# A helical minibinder against an archaeal DUF3795 protein

The starting design was a 94-residue helical minibinder, and its target was a DUF3795 domain-containing protein from Archaea, possibly a single domain of it. Every structure and every effect on binding described here was a computational prediction, not a measurement.

Target sequence: MAEAIAYCGLDCSKCDAFIATQTEDLERMEQIAERWTRELGAQFTAQDTVCGGCLSSRISGWCQRICLIRPCAEKRGVETCAHCSDYQCEKLERFLSDEPKAREYLEATKKSLLDTN

Starting design: SELQKMKDEYRNQRVELRILERRNPEKISFDELQNYEDLKESFKELKEKFLARGDDSREARELIREIEEFIKKVERLLKRIRRVVEEKERRKNQ

This is the structural model for those sequences.
Amino acid sequence: MAEAIAYCGLDCSKCDAFIATQTEDLERMEQIAERWTRELGAQFTAQDTVCGGCLSSRISGWCQRICLIRPCAEKRGVETCAHCSDYQCEKLERFLSDEPKAREYLEATKKSLLDTN
Amino acid sequence: SELQKMKDEYRNQRVELRILERRNPEKISFDELQNYEDLKESFKELKEKFLARGDDSREARELIREIEEFIKKVERLLKRIRRVVEEKERRKNQ
Repeated sequence: MAEAIAYCGLDCSKCDAFIATQTEDLERMEQIAERWTRELGAQFTAQDTVCGGCLSSRISGWCQRICLIRPCAEKRGVETCAHCSDYQCEKLERFLSDEPKAREYLEATKKSLLDTN
Repeated sequence: SELQKMKDEYRNQRVELRILERRNPEKISFDELQNYEDLKESFKELKEKFLARGDDSREARELIREIEEFIKKVERLLKRIRRVVEEKERRKNQ
């Protein structure tokens, strides 16, 4: 599964919901929904776990109801958060505090952009 | 590629249909009927995208027919589910 990197730098190919969708694993989707419902204090169904990736036309209920980054990135029309003039904004930094690989990706992307400019 | 994105979309719609088919009609709320309508419209929109490509290959024609069959399946499912849900709502309002 090539090039499934979210606006925030997360690798969707390692996301449980994305994997379950790609493999059409309905039982895994039910397990994911149960976990989300328990952990997030809101009702999620297996249908909510269908996800084609952050940049796709079909995003999960987590992406729709929980994520603050995707709607901002889409509204601003940036390719990733590293492309945003407000890179390292508070909401992104809060998200990345527990996501070191996503941070690594965005930092590498930012460095690449500065090197070509 | 754009074609691959459309094929990925098709897979996602097929997965969603399989999930909705497993739902117990007696557990479906009135608001959830929209999920079935939305899926039907998504299949229709995807069919139009494939048609707009103008691909006359046998593979493309078979894909269009598959999508048409899925649209019919969603329509039949929605018809059955709507009847059950609306009767349940009628009983609640007595």

The binder met the target mainly through helix 1. Its R11 hydrogen-bonded to target Q22, while R14 and R18 formed salt bridges with target E24. V15 and I19 rested on a patch around target M29, and R22 reached target E27 and E30. E16 paired with target R58 and hydrogen-bonded to target Q47, which also met N35 of helix 2.

Each variant was built on, and compared with, the best design up to that point, called the template. Edited positions are always the binder's.

## The target-facing side of helix 1

The first variant, E16S, replaced the glutamate that linked helix 1 to target Q47 and R58. It was predicted to diminish binding, and no reliable bound arrangement emerged. Serine was probably too short to reach those residues and offered little surface in return. The starting design remained the template.

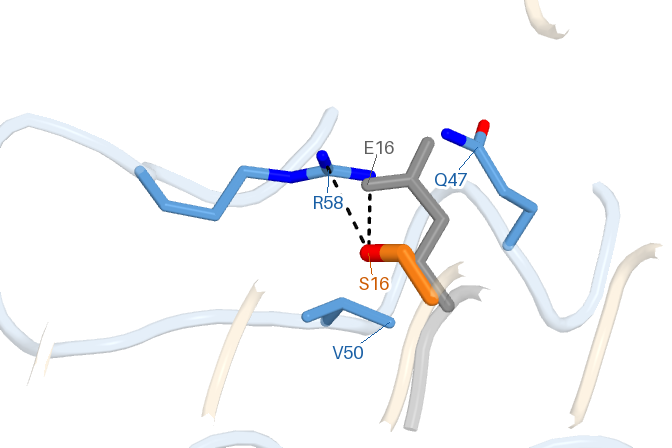
E16S near target Q47, V50 and R58, with the old side chain in gray, the new one in orange and target residues in blue. Dashes in these pictures mark polar contacts in a single prediction; a bond that most other predictions lack is treated as absent in the text.

I19L changed the isoleucine nestled among target L26, M29, A46 and Q47. The prediction was a boost to binding, and this variant became the template. Leucine kept the same partners, although binder N35 lost its contact with target Q47. Leucine branches farther from the backbone and favors helices more than isoleucine does, so it may have settled into the patch more easily.

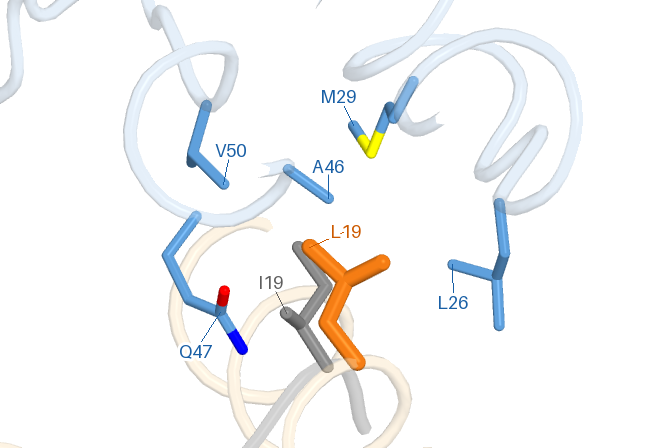
I19L among target L26, M29, A46, Q47 and V50.

One turn earlier, V15I enlarged the valine lying against target E24 and M29. Predicted binding diminished, and the edit was dropped. Isoleucine additionally reached target T21, but binder R11 lost its hydrogen bond to target Q22. The extra carbon may have nudged a snug interface out of register.

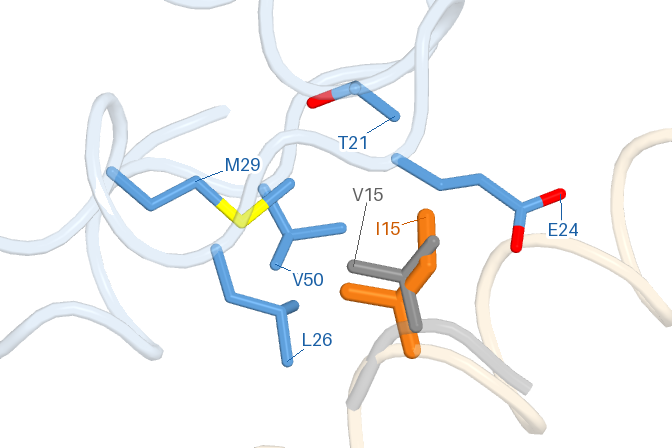
V15I beside target T21, E24, L26, M29 and V50.

R22E reversed the charge of an arginine that, in this template, leaned on target L26 and formed a salt bridge with target E30. This was predicted to diminish binding, so the arginine stayed. Glutamate only grazed target L26 and made no salt bridge. Its negative charge was probably unwelcome near target E27 and E30.

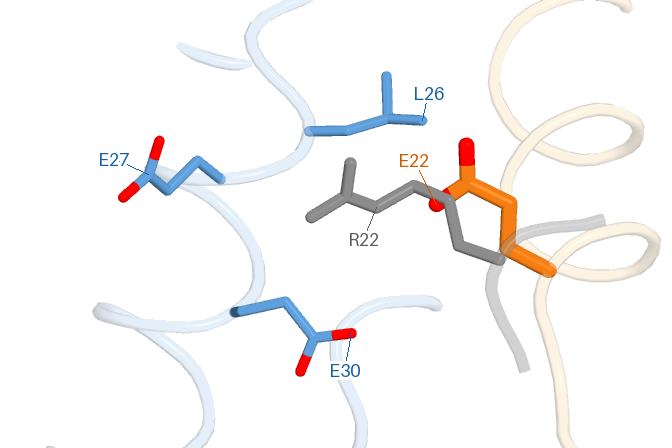
R22E facing target L26, E27 and E30.

## The surface around target Q47 and R58

The next variant combined N12D, E16L and S42D. N12 had only brushed target T21, V50, G52 and R58, and E16 had rested on target Q47 while pairing with target R58. S42, in helix 2, had no lasting contact. Together the edits were predicted to boost binding, and all three entered the template.

D12 remained marginal, L16 lay against target Q47, and D42 formed a salt bridge with target R58. Helix 2 thus supplied the charge partner that position 16 had given up, plausibly freeing that position for a nonpolar residue. No single edit could be given the credit.

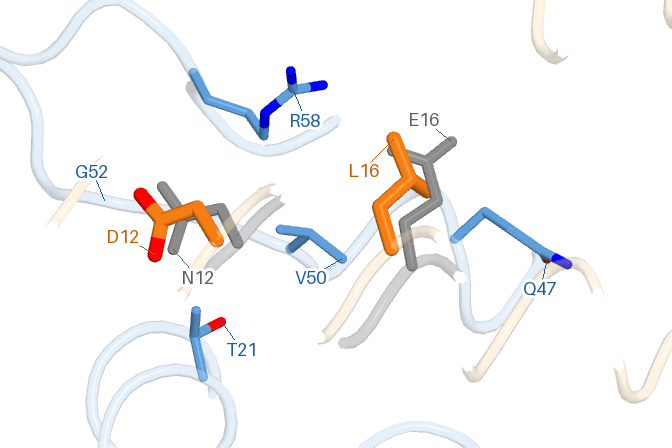
N12D and E16L near target T21, Q47, V50, G52 and R58.

L16Y then put an aromatic ring in place of the leucine touching target Q47. A large boost to binding was predicted, and the tyrosine was carried forward. It kept the contact with target Q47 and extended to target V50 and R58. A broad, flat ring can cover a valine and lie along glutamine and arginine side chains, which likely explained its advantage over leucine.

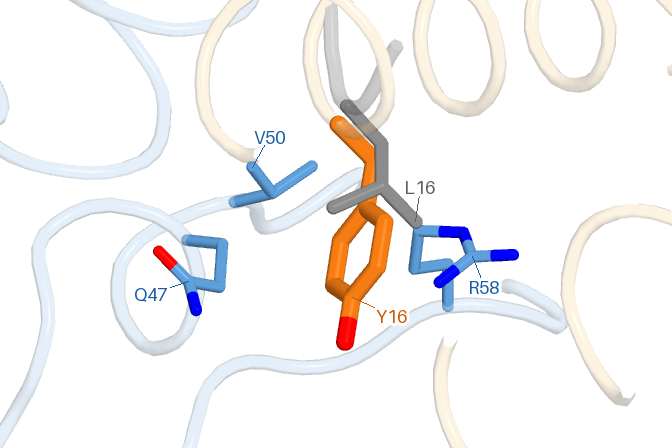
L16Y with target Q47, V50 and R58.

Y16K, L19I and R23Q were tried together. Y16 had spanned target Q47, V50 and R58, L19 had filled the patch at target L26, M29, A46 and Q47, and the loop residue R23 had skimmed target T45 and Q47. Predicted binding diminished sharply, and the variant was set aside. It gave no trustworthy complex to inspect. Lysine may have been repelled by target R58, and isoleucine had already fared worse than leucine at 19, but the effects could not be separated.

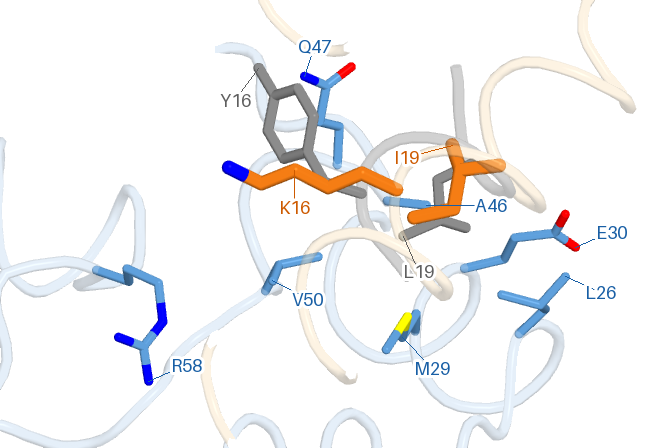
L19I and Y16K among target L26, M29, E30, A46, Q47, V50 and R58.

Another variant carried R11L, Y16T and L20V. R11 had hydrogen-bonded to target Q22 and lain along target Q22 and E24, Y16 had covered target Q47, V50 and R58, and L20 had touched target Q47. The set was predicted to diminish binding greatly and was not kept. Its placement on the target was uncertain. Leucine could not make the arginine's hydrogen bond, and the smaller threonine and valine presumably covered less of the target.

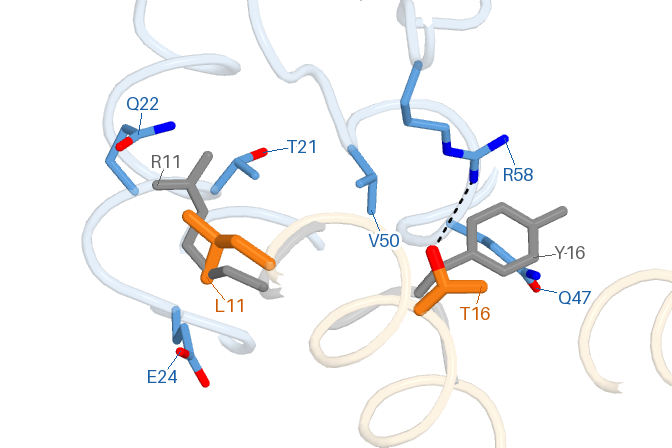
R11L and Y16T near target T21, Q22, E24, Q47, V50 and R58.

## The flanks of the site and helix 2

R18V replaced an arginine that paired with target E24 and rested on target L26. Binding was predicted to diminish steeply, and the template stood. Valine lost the salt bridge and scarcely reached target L26. Elsewhere, binder Q13 gained a hydrogen bond to target R58 and binder Y36 gained one to target Q47, suggesting that the binder had shifted. Valine's branching next to the backbone may have suited this helical position poorly, so the lost charge need not have been the cause.

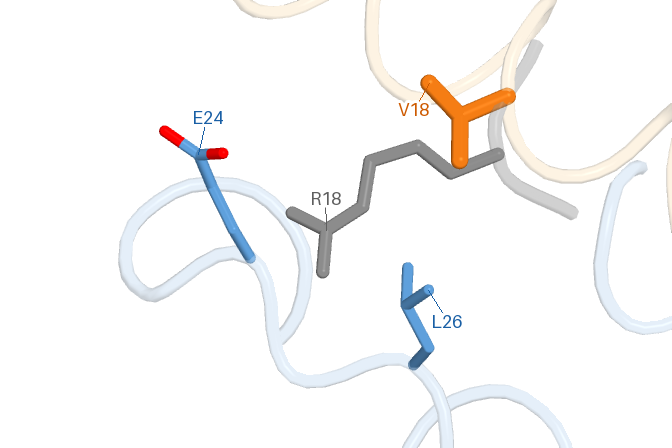
R18V beside target E24 and L26.

E9D shortened a glutamate in helix 1 that made only glancing contact with target S57. Predicted binding was essentially unchanged, and the edit was not adopted. Aspartate did form a hydrogen bond with target S57, but such a bond at an exposed rim probably gained little over bonding to water.

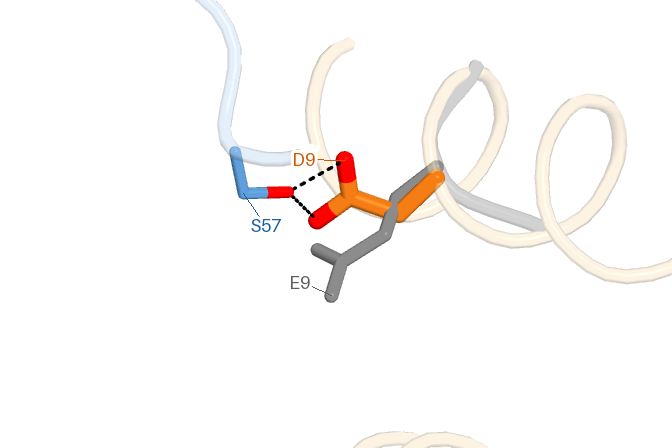
E9D next to target S57.

In helix 2, K40F replaced a lysine with no persistent target contact. The variant was predicted to diminish binding severely and was discarded. No dependable binding geometry was found, and the contacts did not explain why. An effect on the binder's own fold was one possibility.

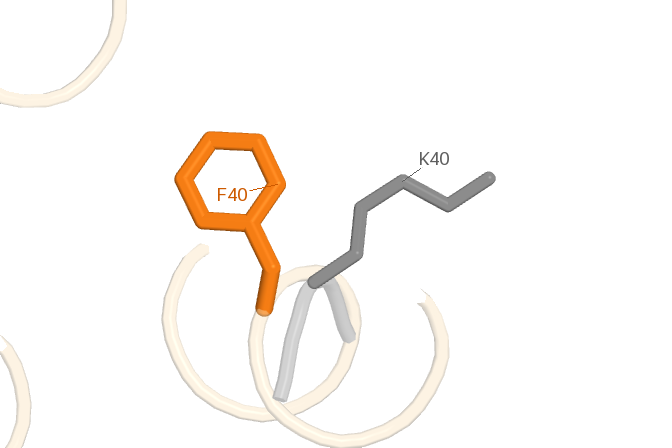
K40F, with no target residue close enough to be drawn.

R18I, E32F and D42G came as a set. R18 had engaged target E24 and L26, E32 of helix 2 had just grazed target T45 and Q47, and D42 had paired with target R58. A large drop in binding was predicted, so none was retained. The complex was too uncertain to show new contacts. Isoleucine shares valine's branching, and glycine both removed a charge and tends to loosen helices, but any of the edits could have contributed.

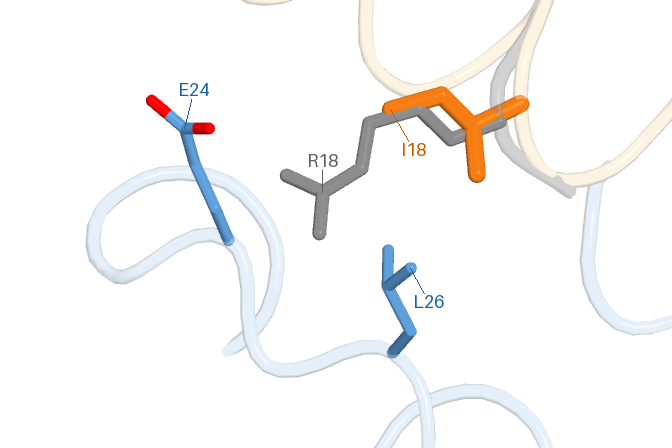
R18I beside target E24 and L26.

## The center of the interface and its neighbors

V15I, Y16L and L19F altered the middle of helix 1. V15 had touched target E24 and M29, Y16 had met target Q47, V50 and R58, and L19 had sat among target L26, M29, A46 and Q47. Predicted binding diminished greatly, and the template was kept. No convincing bound structure resulted. Isoleucine at 15 and leucine at 16 had each been less favorable in single-edit comparisons, so whether phenylalanine crowded position 19 remained open.

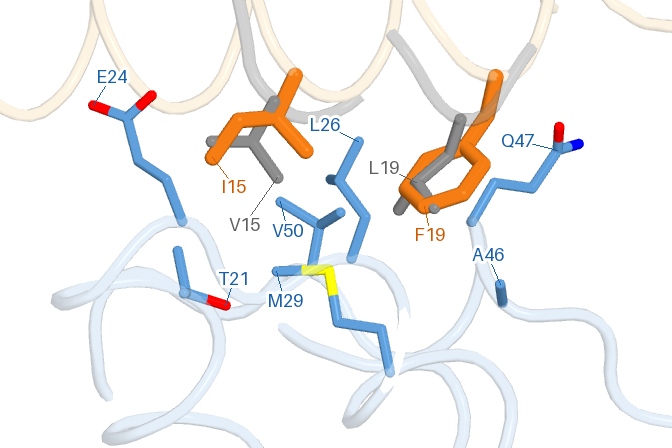
L19F and V15I among target T21, E24, L26, M29, A46, Q47 and V50.

E32A trimmed the helix 2 glutamate that lay just within reach of target T45 and Q47. It was predicted to diminish binding substantially and was left out. Alanine made no lasting target contact, and binder R18 lost its hold on target L26. These small changes hardly accounted for so large an effect, though E32 may have helped position the binder's helices.

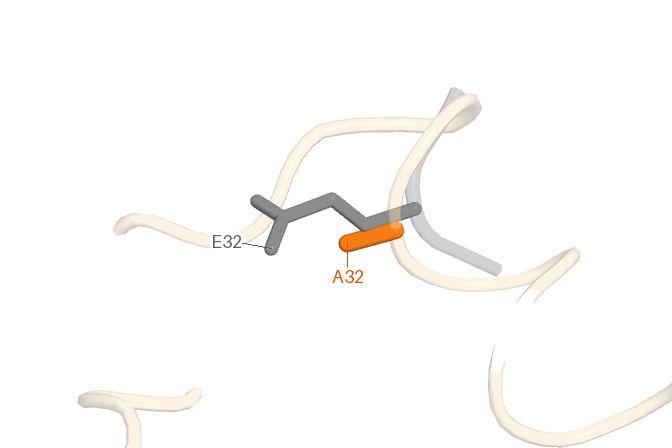
E32A, with the old binder laid onto the new pose and no target residue close enough to be drawn.

R11S, Y16E and D42G replaced the arginine at target Q22 and E24, the tyrosine across target Q47, V50 and R58, and the aspartate paired with target R58. The combination was predicted to diminish binding drastically and was not carried forward. It yielded no well-defined complex. Glutamate at 16 had supported an interface in the starting design, so the simultaneous losses at 11 and 42 may also have mattered.

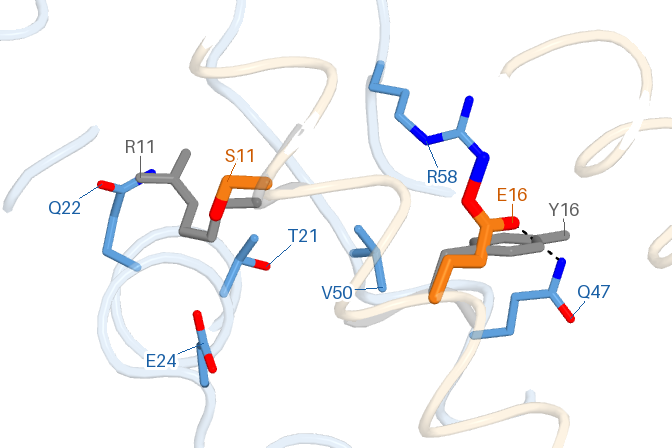
Y16E and R11S near target T21, Q22, E24, Q47, V50 and R58.

R18S put a small polar residue in place of the arginine contacting target E24 and L26. Predicted binding held about level, and the template stayed as it was. Serine still touched target L26 but made no salt bridge. That bridge therefore appeared dispensable, perhaps because binder R14 also paired with target E24 in the template. The poor result with valine more likely reflected its shape or nonpolar character than the missing charge.

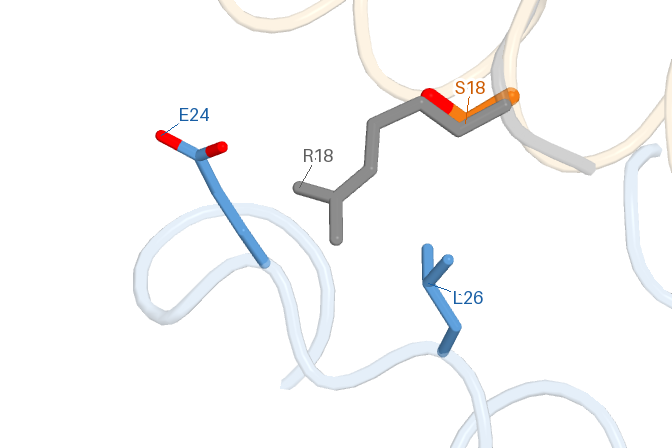
R18S beside target E24 and L26.

## The whole interface

The best design was the template produced by L16Y, which differed from the start by N12D, E16Y, I19L and S42D. It was predicted to bind far better than the starting design, with a confidently modelled interface.

Final design: SELQKMKDEYRDQRVYLRLLERRNPEKISFDELQNYEDLKEDFKELKEKFLARGDDSREARELIREIEEFIKKVERLLKRIRRVVEEKERRKNQ

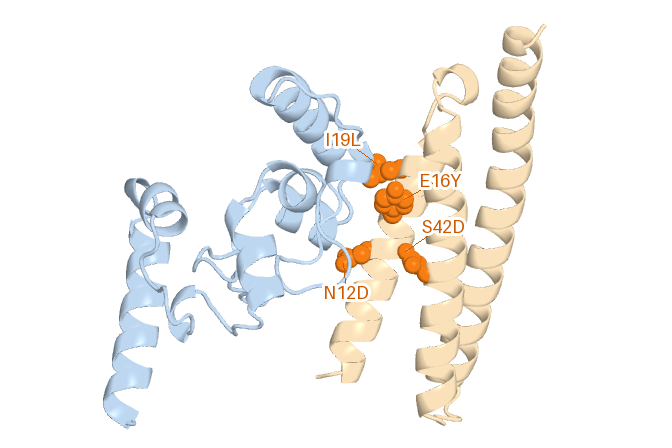
The whole final complex, with the target in pale blue, the binder in pale orange and the side chains that differ from the start as orange spheres.

The predictions favored a closely fitted center on helix 1. Tyrosine at 16, spread across target Q47, V50 and R58, gave the largest single gain. Leucine was preferred to isoleucine at 19, against target L26, M29, A46 and Q47, and valine to isoleucine at 15, against target E24 and M29. L20 added contact with target Q47.

Around that center, the favored design matched the target's charges, with R22 toward target E27 and E30, R14 toward target E24, and D42 toward target R58. R11 hydrogen-bonded to target Q22. The individual worth of R11, R14, L20 and D42 was never isolated. Position 18 accepted arginine or serine, and position 9 accepted either acidic residue.

The predictions argued against serine at 16, glutamate at 22 and valine at 18. They also disfavored E32A and K40F in helix 2, so having little contact with the target did not make a position safe to edit.